The target was the putative 8-oxo-dGTP diphosphatase YtkD from Bacillota.

Target sequence: MIKVNFYDLNEELNSKLLYAVIMARYKGKWIFVKHKERTTWEIPGGHREENEYINNAASRELFEETGAKCFDIKPVCIYSVDNGESETFGQLFCAEITHLEELPDSEIGEIKLFDSIPKNLTYPLIQPHLFKKVEKYYTLDINRSEKFICRRNQQQQ

Starting minibinder: VSYSPDVAGYWVEELQRIFRDYFDLLERYGADPAARRAIQAATRRKIREVLAEMERRGEADPEFIRYVLEYADFAFSD

All structures and changes in binding described here were predicted by computation, not measured.

The first design mutated binder Asp6, a loop residue that grazed target Asn83, to Leu. It was a poorer predicted binder and was dropped. The leucine lay against target Tyr19, Val81 and Thr88, but binder Val7 lost Tyr19 and Val81, so the new side chain may simply have displaced its neighbour.

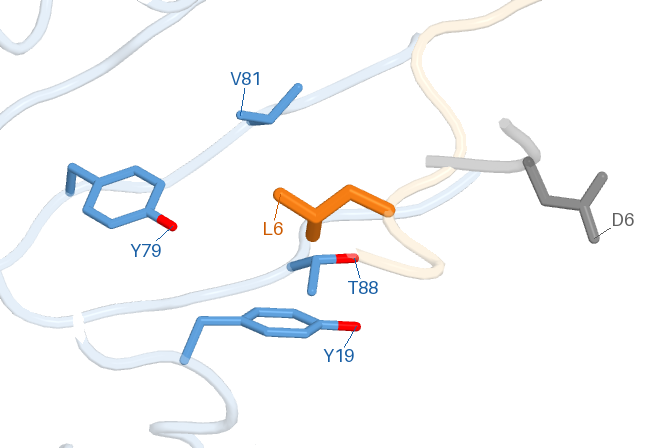
Binder Asp6 (gray, overlaid on the new pose) to Leu (orange), with target Tyr19, Tyr79, Val81 and Thr88 (blue). The close-ups each come from a single predicted structure, whose polar contacts are dashed; a bond that most other predictions lack is treated as absent in the text.

Binder Ala8 to Leu changed a loop residue in faint contact with target Ile2, Asn83 and Ile126. The modelled interaction got stronger, and this design became the parent, the base for further mutations. Leu8 reached target Tyr123 and Ile126, probably covering hydrophobic surface that alanine was too short to bury.

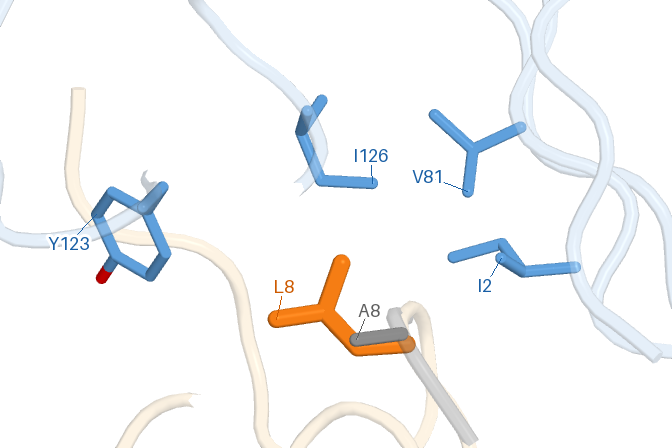
Binder Ala8 to Leu, with target Ile2, Val81, Tyr123 and Ile126.

Binder Val7 to Ser and Arg20 to Tyr came together. Val7 had rested against target Tyr19, Val81 and Thr88, and Arg20, in helix 1, against target Arg38 and Thr122. The result was a predicted gain, and both mutations entered the parent. Ser7 kept only a backbone hydrogen bond to target Asn83. Tyr20 met target Thr40 and retained the arginine's hydrogen bond to the Thr122 backbone. Removing a positive charge beside target Arg38 plausibly relieved repulsion, though neither mutation was tested alone.

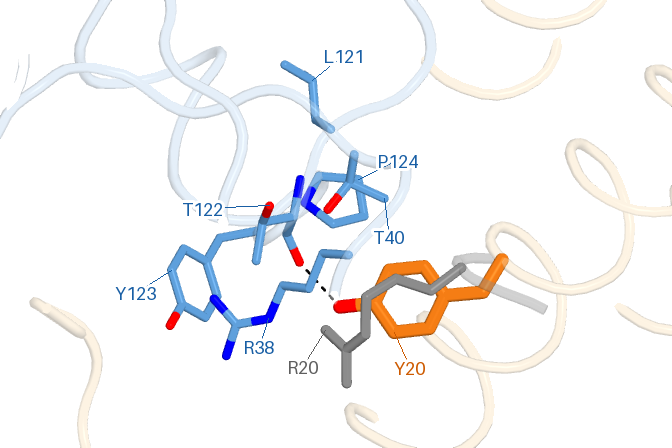
Binder Arg20 to Tyr, with target Arg38, Thr40 and Thr122.

Binder Ser7 to Val was paired with Phe23 to Trp. The serine's backbone had bonded to target Asn83, while Phe23, in helix 1, had touched target Lys119 and Asn120. By the model, this design was much less likely to bind than the parent. Val7 kept the bond and Trp23 added target Thr40, but contacts with target Met1 and Ile2 were lost elsewhere. The larger ring may have disturbed how the helix sat.

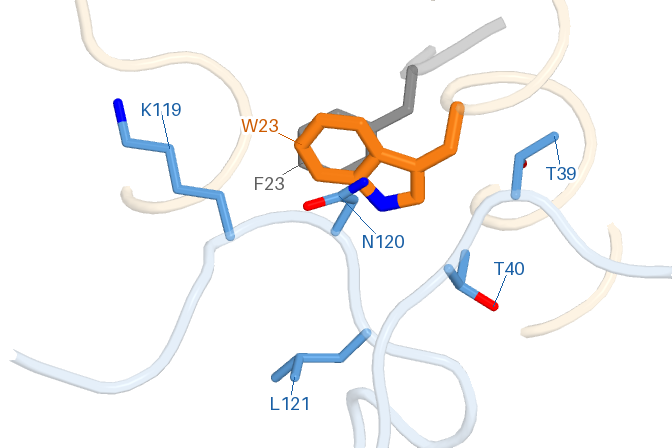
Binder Phe23 to Trp, with target Thr40, Lys119 and Asn120.

Binder Ala60 to Met accompanied Tyr67 to Ile. Ala60, in a loop, had brushed target Met1. Tyr67, in helix 3, had hydrogen-bonded to the backbone of target Pro124 and lain against Leu125, Pro128 and His129. The pair gave a predicted loss and was discarded. Met60 found no stable partner, and Ile67 kept only target Leu125 and His129, suggesting that tyrosine's reach and hydroxyl mattered.

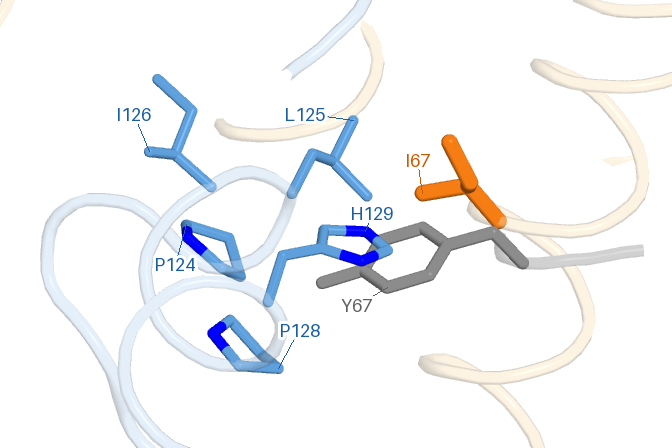
Binder Tyr67 to Ile, with target Pro124, Leu125, Pro128 and His129.

Binder Ala60, at the fringe of target Met1, was then mutated to Val alone. The modelled interaction got much weaker. Valine made the same marginal contact, so the contacts did not explain the result.

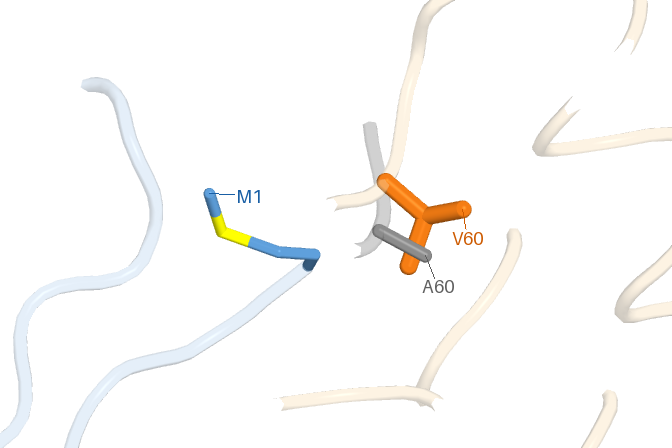
Binder Ala60 to Val, with target Met1.

In helix 1, binder Gln16 to Asn and Phe23 to Leu replaced residues that had touched target Pro124 and the Lys119–Asn120 pair, respectively. This was a far poorer predicted binder. Asn16 still met target Pro124, but Leu23 lost target Lys119, and binder Tyr20 moved off target Thr40 and Thr122. Either smaller side chain could have been responsible.

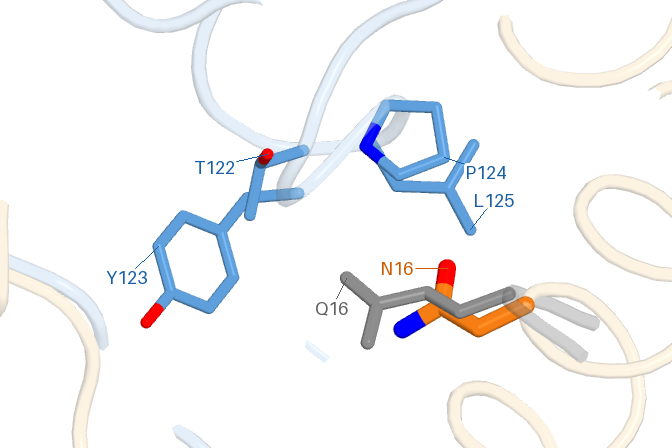
Binder Gln16 to Asn, with target Thr122, Tyr123, Pro124 and Leu125.

Binder Glu59 to Leu was combined with Tyr67 to Leu. Glu59, in a loop, had shared a backbone hydrogen bond with target Met1, and Tyr67 had engaged target Pro124, Leu125, Pro128 and His129. A large predicted loss followed. The binder shifted, Leu59 lost the bond, and Leu67 held only target His129. As with isoleucine, an aliphatic side chain seemed a poor substitute at position 67, although both designs carried a second mutation.

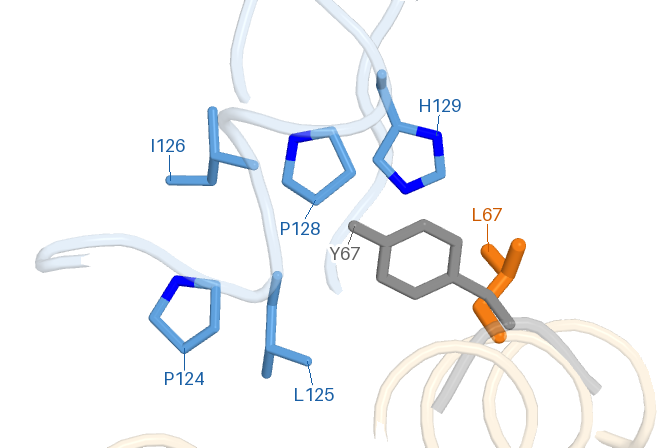
Binder Tyr67 to Leu, with target Pro124, Leu125, Pro128 and His129.

Binder Val1 to Met altered the N-terminal residue, whose backbone had hydrogen-bonded to target Glu65 and Glu107. Predicted binding was about unchanged, and the parent was kept. The methionine only skimmed target His35, Arg38, Glu42, Glu107 and Tyr123, suggesting that the tip of the chain contributed little.

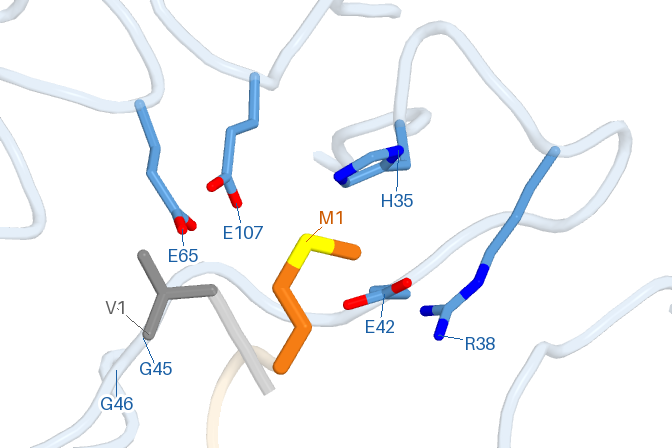
Binder Val1 to Met, with target His35, Arg38, Glu42, Glu65 and Glu107.

Binder Tyr71 to Met came with Asp78 to Glu. Tyr71, in helix 3, had touched target Pro124 and bonded to the backbone of target Lys119, a residue the terminal Asp78 scarcely reached. The pair was expected neither to help nor to hurt, and was not kept. Met71 contacted target Pro128, Glu78 reached target Lys119, and binder Phe74 gained a backbone hydrogen bond to that lysine, perhaps offsetting the tyrosine's loss.

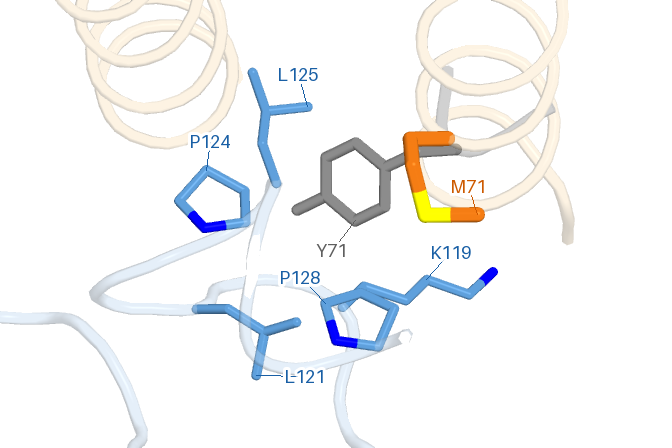
Binder Tyr71 to Met, with target Lys119, Pro124 and Pro128.

Binder Val12 to Ala shortened a helix 1 side chain that had sat against target Met1 and Ile2. The modelled interaction stayed about as strong, and the parent stood. Alanine made only glancing contact with target Ile2 and Leu125, but binder Phe64 picked up Ile2 and may have compensated.

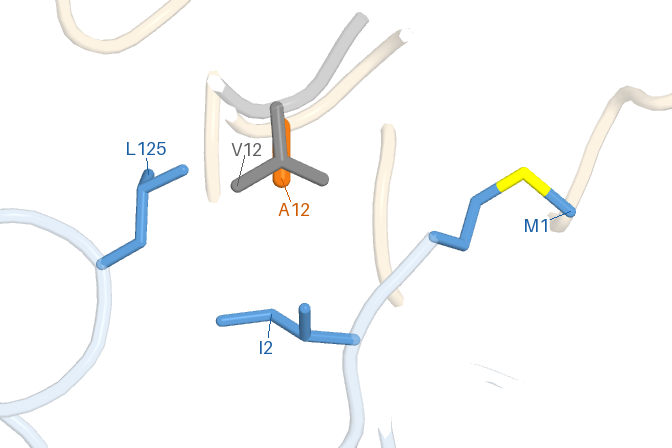
Binder Val12 to Ala, with target Met1, Ile2 and Leu125.

Binder Leu8 to Ser and Leu15 to Phe were made together. Leu8 had contacted target Ile2 and Ile126, and Leu15, in helix 1, target Leu125. The model rated this design less likely to bind. Ser8 hardly reached target Ile2 and Asn83, and Phe15 only grazed target Leu125. Lost hydrophobic contact at either site was a likely cause.

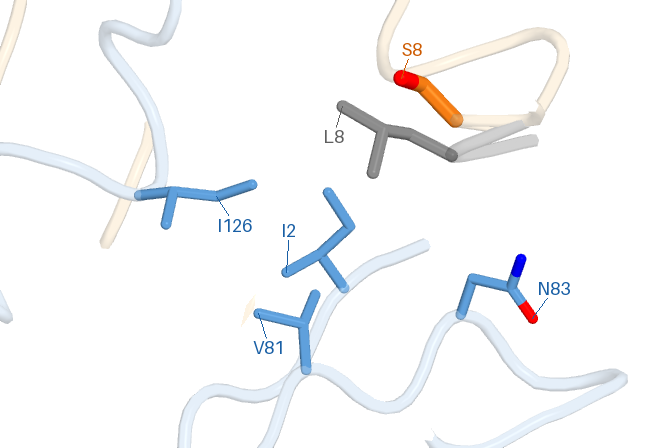
Binder Leu8 to Ser, with target Ile2, Val81, Asn83 and Ile126.

Another design joined binder Leu8 to Lys with Phe74 to Lys. Leu8 had lain against target Ile2 and Ile126, and Phe74, in helix 3, against target Ile117, Pro118 and Lys119. These mutations were expected to hurt considerably. In a shifted pose, Lys8 met target Gly84, while Lys74 kept only a trace of contact with target Lys119. Charged side chains probably suited neither nonpolar patch, especially next to a target lysine.

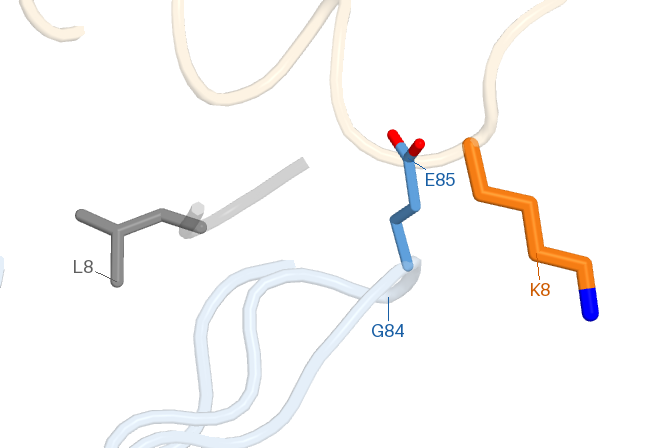
Binder Leu8 to Lys, with the parent overlaid on the new pose beside target Gly84 and Glu85.

Binder Ser2 to Ile was tried with Gln16 to Asn. Ser2, in the N-terminal loop, had hydrogen-bonded to target Tyr123, and Gln16 had touched target Pro124. This was a comparable predicted binder and did not replace the parent. The isoleucine traded that bond for contact with target Tyr19, and Asn16 stayed on target Pro124. This tolerance hinted that Phe23 to Leu had caused the loss in the earlier Asn16 design.

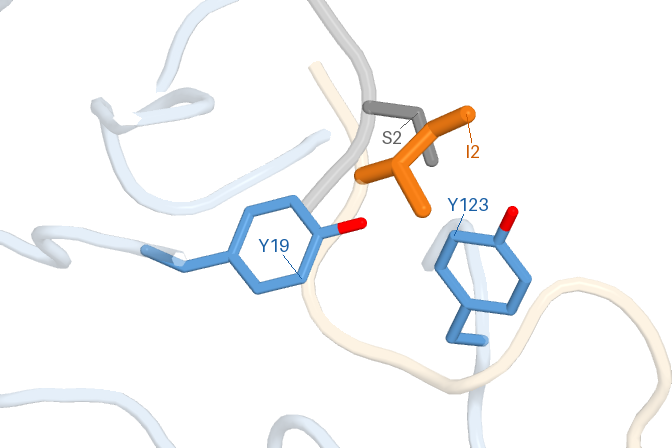
Binder Ser2 to Ile, with target Tyr19 and Tyr123.

Binder Leu8 to Ala and Val12 to Asp changed residues that together had covered target Met1, Ile2 and Ile126. The predicted loss was large, and the model could not place the binder reliably, leaving no contacts to interpret. Alanine had already proved the less favored residue at position 8, and a carboxylate facing nonpolar side chains plausibly added to the cost.

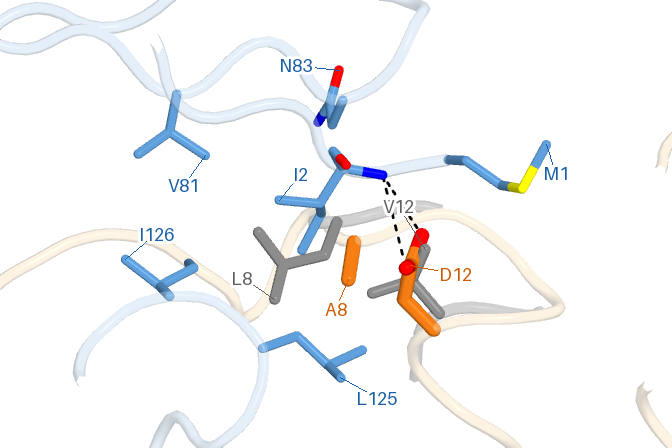
Binder Leu8 to Ala and Val12 to Asp, with target Met1, Ile2, Leu125 and Ile126.

Binder Tyr3 to Phe was paired with Ala75 to Asp. Tyr3, in the N-terminal loop, had nestled among target Tyr19, Val21, Ile43, Gly45 and Tyr123, hydrogen-bonding to Gln127 and the Ile43 backbone. Ala75, in helix 3, had brushed target Lys119. The modelled interaction became far weaker. Phe3 kept target Tyr19, Val21 and Tyr123 but made neither hydrogen bond, pointing to the missing hydroxyl. Asp75 remained peripheral, yet may have contributed, since neighbouring binder Phe74 lost target Ile117 and Pro118.

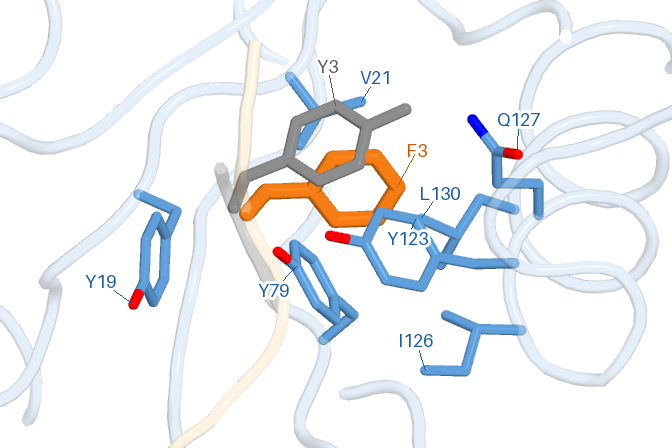
Binder Tyr3 to Phe, with target Tyr19, Val21, Tyr123 and Gln127.

The best design overall carried Val7 to Ser, Ala8 to Leu and Arg20 to Tyr. It was a far better predicted binder than the starting design, with a confidently modelled interface.

Its sequence: VSYSPDSLGYWVEELQRIFYDYFDLLERYGADPAARRAIQAATRRKIREVLAEMERRGEADPEFIRYVLEYADFAFSD

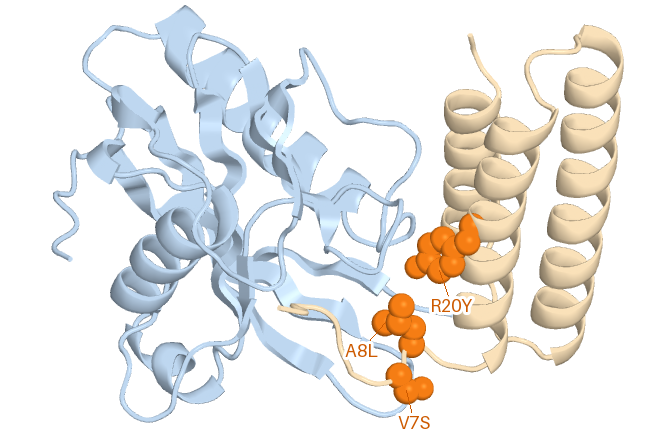
The final complex, with the target pale blue, the binder pale orange and the mutated side chains as orange spheres.

For this target, the predictions favored a hydrophobic side chain of leucine's size at binder position 8, against target Ile2 and Ile126, the only gain traced to a single mutation. Paired mutations suggested further preferences in the binder: Ser7 together with an uncharged Tyr20 near target Arg38; hydrogen-bonding tyrosines at position 3, by target Ile43 and Gln127, and at position 67, by target Pro124; and phenylalanines at positions 23 and 74, around target Lys119. Binder positions 1, 2, 16, 71 and 78 tolerated the substitutions tried, and position 12 accepted valine or alanine. The predictions disfavored leucine at position 6 and valine at position 60, along with designs that put polar or charged side chains at positions 8, 12 or 74, or aliphatic ones at 23 or 67.